The surface that this nanobody covers on cytochrome c556 from Rhodobacterales is mostly helical, with a short stretch of loop at one edge. Alanines and valines form a low, nonpolar patch, and charged side chains stand around it. The structures described here are computed, and every effect on binding is a prediction rather than a measurement.

Target sequence: MNRTTLAIGIALALVAGGALAHSGVKNATVLARMELMKDMGRQMKVLGRMDKGFINFDAGAVQVAVARIAVLAEKTPTLFEAPAQDPNSEALPVIWDDFSTFAQEAQALEMVTARLTIVQQIDLHPALKQLGAACKSCHGRFRK

Starting nanobody: EVQLVESGGGLVQAGGSLRLSCVASGITSRLRIMAWYRQPPGNERDWVATINRENANYADSVKGRFTVSRDNAKNTLYLQMNSLEPEDTATYYCWDFYHEIWGQGTLVTVSS

The predicted pose of the binder on its target:
Amino acid sequence: MNRTTLAIGIALALVAGGALAHSGVKNATVLARMELMKDMGRQMKVLGRMDKGFINFDAGAVQVAVARIAVLAEKTPTLFEAPAQDPNSEALPVIWDDFSTFAQEAQALEMVTARLTIVQQIDLHPALKQLGAACKSCHGRFRK
Amino acid sequence: EVQLVESGGGLVQAGGSLRLSCVASGITSRLRIMAWYRQPPGNERDWVATINRENANYADSVKGRFTVSRDNAKNTLYLQMNSLEPEDTATYYCWDFYHEIWGQGTLVTVSS
Repeated sequence: MNRTTLAIGIALALVAGGALAHSGVKNATVLARMELMKDMGRQMKVLGRMDKGFINFDAGAVQVAVARIAVLAEKTPTLFEAPAQDPNSEALPVIWDDFSTFAQEAQALEMVTARLTIVQQIDLHPALKQLGAACKSCHGRFRK
Repeated sequence: EVQLVESGGGLVQAGGSLRLSCVASGITSRLRIMAWYRQPPGNERDWVATINRENANYADSVKGRFTVSRDNAKNTLYLQMNSLEPEDTATYYCWDFYHEIWGQGTLVTVSS
């Protein structure tokens, strides 16, 4: 008569601690860095498509894209401060050997965005050259 | 956390002027890139003006009539609106790009 079995409907939470914890911690930080750079690339693509006439010029959309690049550039030094690598990342270890220069490259990109005035389509080409040069300067030193 | 509160809206006759304020509170150290948007009745929010540091950019429809400025000591963004037209009737919103946060809006009605 002692059949008071608590029917514990506890689905075992699978602790995926081994492989996922091992790759998730490092991958999560590297993933956030890769997503930041992908997001920058998307904004540059929006501007590039307007410059080439694949989409209509829209001054409001330009302001959103340029502001997003500026915000992402401002977040870059903080996001990259801790050393971390992943085989799928193109970021070079030299970032952490010369972090002050890396941070200055990010600040230079932010300052480019702060100086731009893009009021009509013809303004896009010179603006993209300035933005692109800042991107290339950083990538030539810190990206594979 | 950052909060944005707009004020200064109201009823004004065409040709008149208003000055809108957007006061930021909370952790405000990252308020570098901000904008004004407006939402006309029954329409989507439209971009009005952006300020990044000291550089301001304006939608064509408001150039020469509207001026965005700010007072960093007061954490306040301003929109000076001159030569108002009935087409300027909207709820005006302040936006912060870094925190991705809106204010609650202030209604501007321009009568003919």

Residues are numbered sequentially along each chain, not by an antibody convention. Each design is made from the best so far, called the parent, and compared with it.

The first design combines N55W in CDR2 with Y98P in CDR3. The binder's Asn55 hydrogen-bonds to the target backbone at Ala114 and Leu116, while Tyr98 lies against the target's Val71, Glu74 and Lys75. By the score the design is far inferior, and no reliable complex is predicted. Tryptophan may be too bulky to replace the amide, or proline may distort CDR3; the two effects cannot be separated.

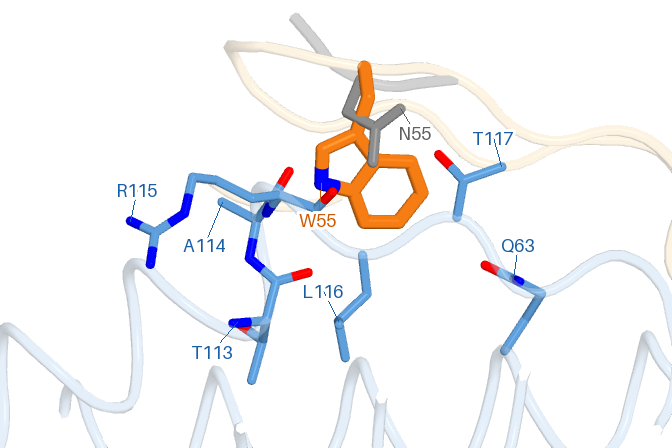
N55W laid onto the parent's pose near target Ala114 and Leu116, with the old side chain gray, the new one orange and target residues blue, as in all close-ups. In every panel, a dashed line is a polar contact in that particular model; the discussion ignores those that don't recur across predictions.

The next design pairs R32G in CDR1 with Y98R. Arg32 forms a salt bridge with the target's Glu74, which Tyr98 also touches. This design is superior and becomes the parent. Gly32 makes no lasting contact, Arg98 takes over the salt bridge, and the binder's Ile33 loses touch with target Ala70. CDR3 may offer a better approach to the glutamate, though either swap could supply the gain.

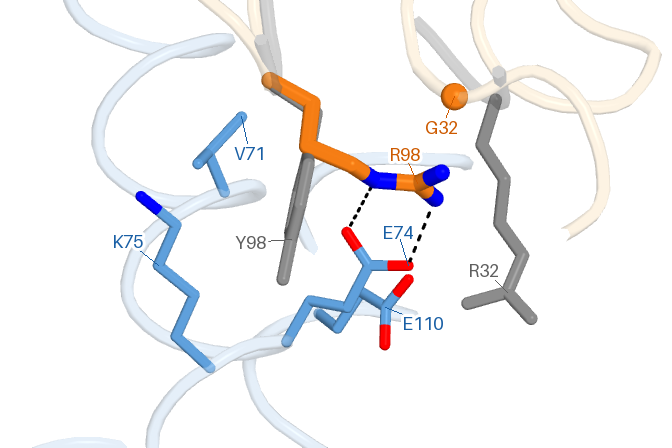
Y98R and R32G beside target Val71, Glu74, Lys75 and Glu110.

I33L and F97Y alter the side chains facing the nonpolar patch. Ile33 in CDR1 rests on the target's Ala67, and Phe97 in CDR3 on Val64 and Ala67. The score ranks the result far inferior to the parent. Its placement is too uncertain to yield contacts, but a shifted branch or an added hydroxyl could plausibly upset a close fit.

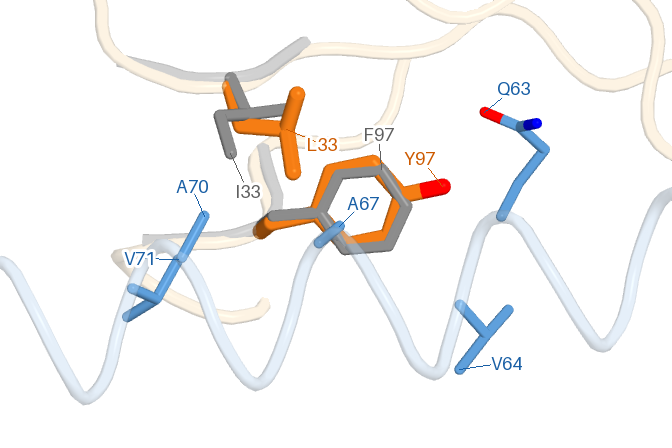
F97Y and I33L laid onto the parent's pose near target Val64 and Ala67.

N55H and F97Q replace the asparagine bonded to the target backbone and the ring covering target Val64 and Ala67. This pair proves far inferior, with no dependable pose. Histidine may not reproduce the amide's geometry, and glutamine puts a polar group against hydrocarbon, so either could be responsible.

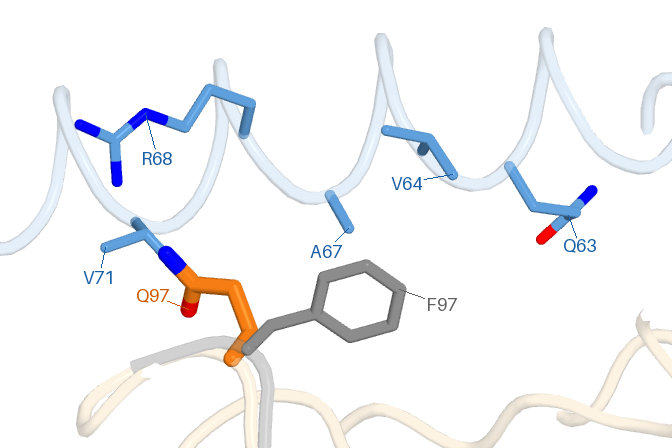
F97Q laid onto the parent's pose near target Val64, Ala67 and Arg68.

With I33Y and R98Y, tyrosines replace the isoleucine on target Ala67 and the arginine paired with target Glu74. The design is far inferior by the score. Tyr33 touches Ala67 and Ala70, and Tyr98 regains its original contacts. In CDR2, the binder's Glu54 meets target Ala114, while Asn55 loses its bond to Leu116. With Gly32 present, neither position 32 nor 98 now offers Glu74 a positive charge, a likely cost alongside any crowding from Tyr33.

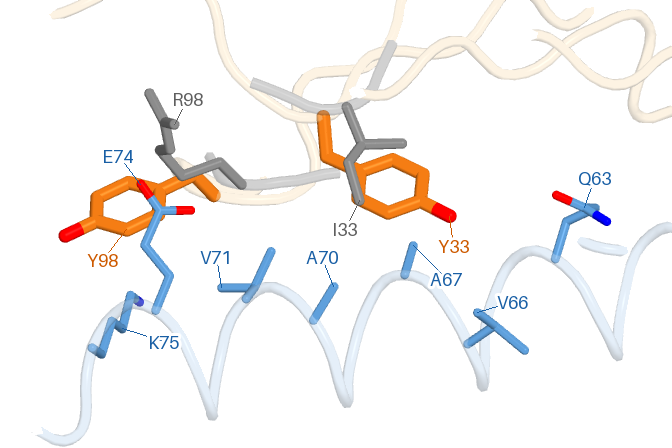
R98Y and I33Y among target Ala67, Ala70, Val71, Glu74 and Lys75.

In CDR2, N52Q lengthens a side chain resting on the target's Ala114, and N57G removes one resting on Gln63. The outcome is far inferior. Gln52 keeps the Ala114 contact and adds hydrogen bonds to target Glu110 and Thr113, whereas Gly57 has no steady partner. New hydrogen bonds need not pay, since they replace bonds to water, and glycine may also loosen the loop.

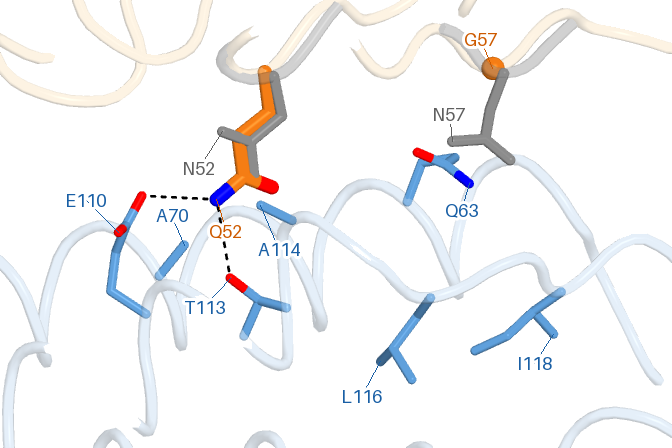
N52Q and N57G near target Gln63, Glu110, Thr113 and Ala114.

N52Y alone changes the same asparagine beside target Ala114. The score places it far below the parent, and the model finds no convincing way to dock it. The space here is probably too small for an aromatic ring.

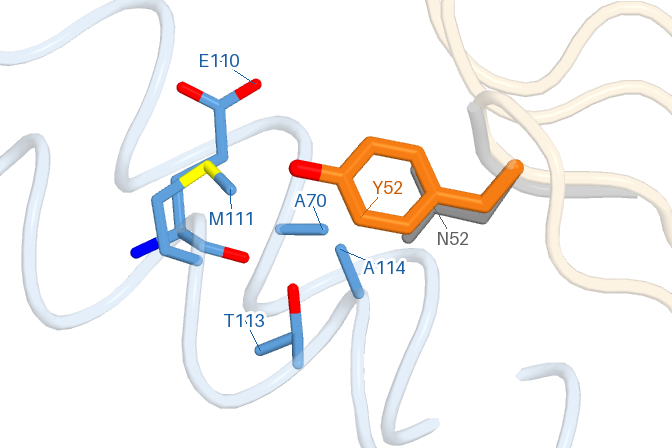
N52Y laid onto the parent's pose near target Ala70, Thr113 and Ala114.

The swap E100G removes the CDR3 glutamate that forms a salt bridge with the target's Arg68. It is far inferior, leaving the pose unresolved. The lost charge pair is one possible cause, and the flexibility that glycine brings to the loop is another.

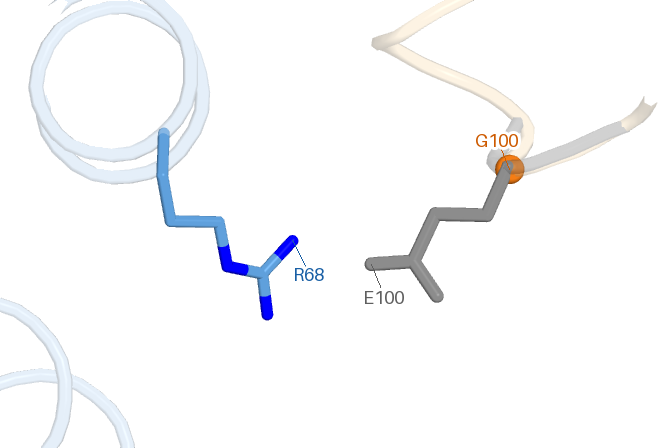
E100G laid onto the parent's pose beside target Arg68.

N52T and R53V place short, branched residues in CDR2. Asn52 touches target Ala114, while Arg53 pairs with Glu110 and lies against Met111. Again the score is far inferior. Thr52 touches Ala114 and bonds to its backbone, but Val53 keeps only Met111. The binder's Glu54 now meets target Met111, Ala114 and Arg115, and Asn55 loses its backbone bonds. Losing these bonds and the salt bridge probably outweighs the additions.

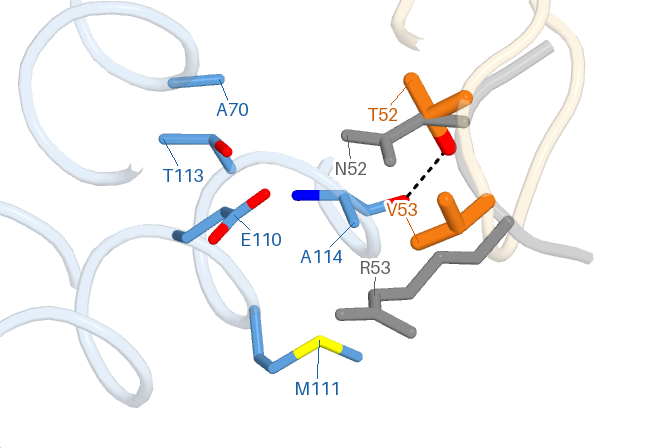
R53V and N52T near target Glu110, Met111 and Ala114.

R53D reverses the charge facing the target's Glu110, and F97W enlarges the ring on Val64 and Ala67. Together they are far inferior and give no trustworthy complex. Aspartate should repel the glutamate, and tryptophan may crowd the helix, but their shares are unknown.

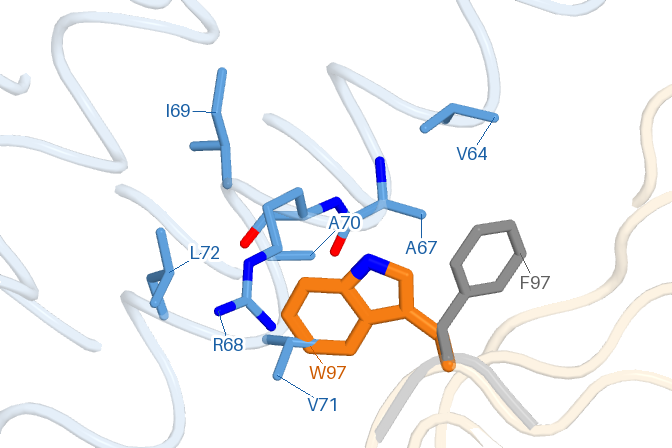
F97W laid onto the parent's pose near target Val64, Ala67 and Val71.

F97L, made alone, exchanges the ring on target Val64 and Ala67 for a smaller aliphatic group. This design too is far inferior by the score, with no settled pose. Because leucine is also nonpolar, the result suggests that phenylalanine's size and flat shape matter as well as its hydrophobicity.

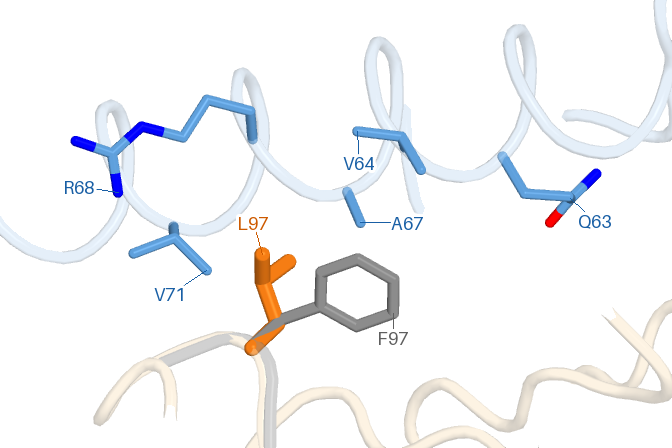
F97L laid onto the parent's pose near target Val64 and Ala67.

N52I and A56I introduce isoleucines into CDR2. Asn52 touches the target's Ala114, and Ala56 has no regular contact. The score finds the design superior, and both swaps pass to the new parent. Ile52 spans target Val66, Ala67 and Ala114, while Ile56 stays uninvolved. The binder's Ile33 also gains target Ala70 and Val71, and Thr50 gains Gln63. A compact hydrocarbon seems to suit the space between the helices, although an indirect contribution from Ile56 remains possible.

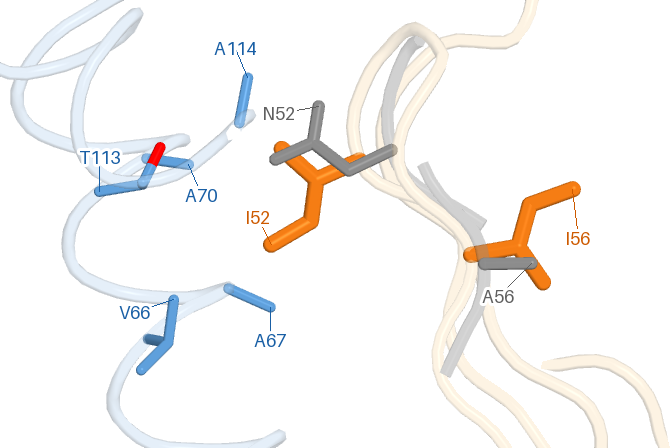
N52I and A56I with target Val66, Ala67 and Ala114.

I52N and R98Y restore two starting residues, replacing the isoleucine on target Val66, Ala67 and Ala114 and the arginine paired with Glu74. The combination is far inferior, and the binder shifts. Asn52 touches Ala114 and bonds to Thr113, while Tyr98 lies on Val71, Glu74 and Lys75. The binder's Ile33 and Thr50 lose Val71 and Gln63, respectively. Reduced nonpolar packing and the missing salt bridge may both contribute.

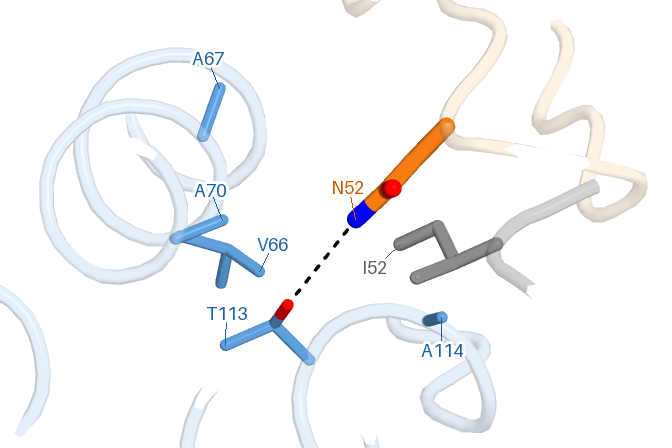
I52N beside target Val66, Ala67, Thr113 and Ala114.

I33Y is now tested by itself, on a parent whose Ile33 touches target Ala67, Ala70 and Val71. It is inferior by the score. Tyr33 gives up Ala67, keeps Ala70 and Val71, reaches Glu74 and hydrogen-bonds to Glu110. Despite this wider reach, the ring may be too large to sit comfortably on the helix.

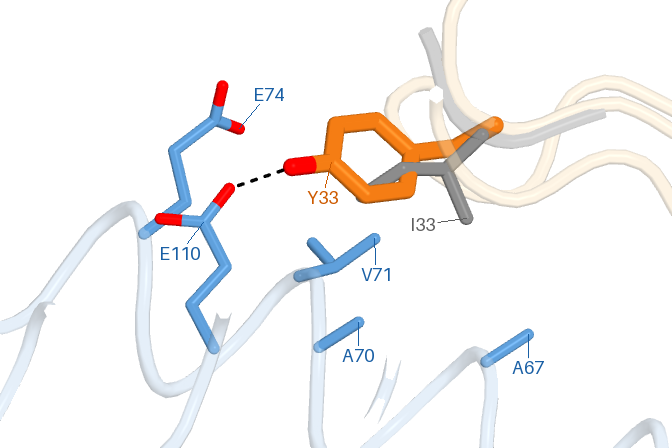
I33Y near target Ala70, Val71, Glu74 and Glu110.

I33P replaces that same isoleucine, on target Ala67, Ala70 and Val71, with proline. This design scores as superior and becomes the parent. Pro33 touches only Val71, so the contacts do not explain the gain. Proline restricts its backbone and may hold CDR1 in a favorable shape.

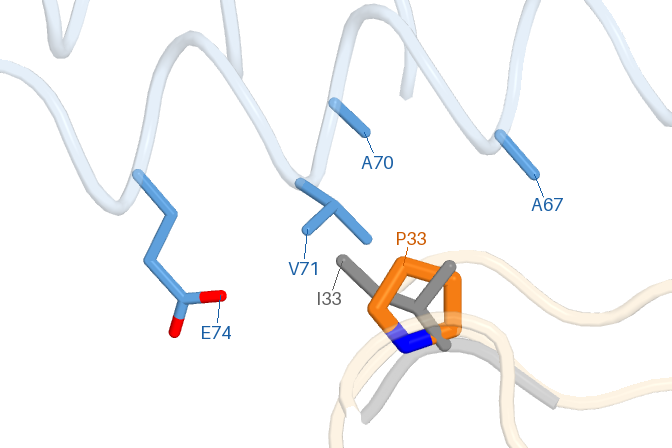
I33P beside target Ala67, Ala70 and Val71.

T50V and I52V change the CDR2 threonine on target Gln63 and the isoleucine on Val66, Ala67 and Ala114. The score is essentially level, and the parent is retained. Val50 keeps Gln63, while Val52 keeps Ala67 and Ala114 but loses Val66. The binder's Asn57 gains a hydrogen bond to Gln63, and Glu100 loses its salt bridge to target Arg68. These changes may offset one another. That bridge is apparently dispensable here, so it may not wholly explain the E100G result.

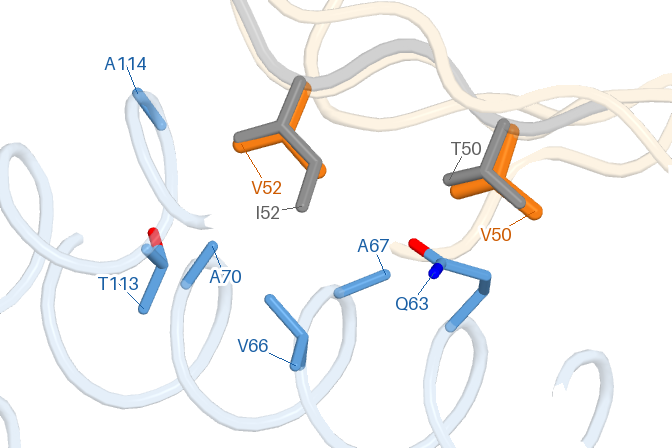
I52V and T50V near target Gln63, Val66, Ala67 and Ala114.

The best design overall carries R32G, I33P, N52I, A56I and Y98R. It is far superior to the start by the score, and its interface is predicted with confidence.

Final sequence: EVQLVESGGGLVQAGGSLRLSCVASGITSRLGPMAWYRQPPGNERDWVATIIRENINYADSVKGRFTVSRDNAKNTLYLQMNSLEPEDTATYYCWDFRHEIWGQGTLVTVSS

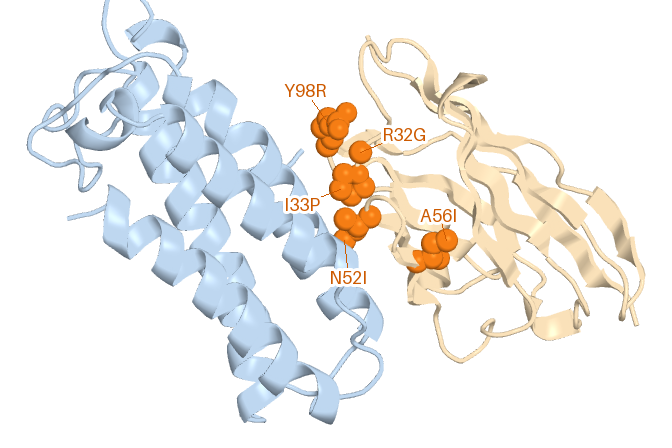
The whole final complex, with the target pale blue, the binder pale orange and side chains that differ from the start shown as orange spheres.

For this target, the predictions favor closely fitted nonpolar side chains at the center. The binder's Phe97 covers target Val64 and Ala67, and every design that replaces it is far inferior, although only leucine is tested alone. Position 52 suits a compact, branched hydrocarbon against Ala67 and Ala114, with isoleucine also reaching Val66. At position 33, beside target Val71, proline is preferred to isoleucine, and isoleucine to tyrosine.

Around the center, the predictions favor complementary charges: the binder's Arg98 facing Glu74, Arg53 facing Glu110, the untested Arg30 reaching both, and Glu100 facing Arg68. Asn55 and Asn57 offer small polar groups to the target backbone around Ala114 and Leu116. Thr50 rests on target Gln63, as does the untested framework residue Trp47, which also covers Ala59 and Gly60. Many of these preferences rest on paired swaps and remain tentative. The modelled results argue against tyrosine at 33 or 52, against glycine at 100, and against giving up a salt bridge or a close nonpolar fit merely to add hydrogen bonds.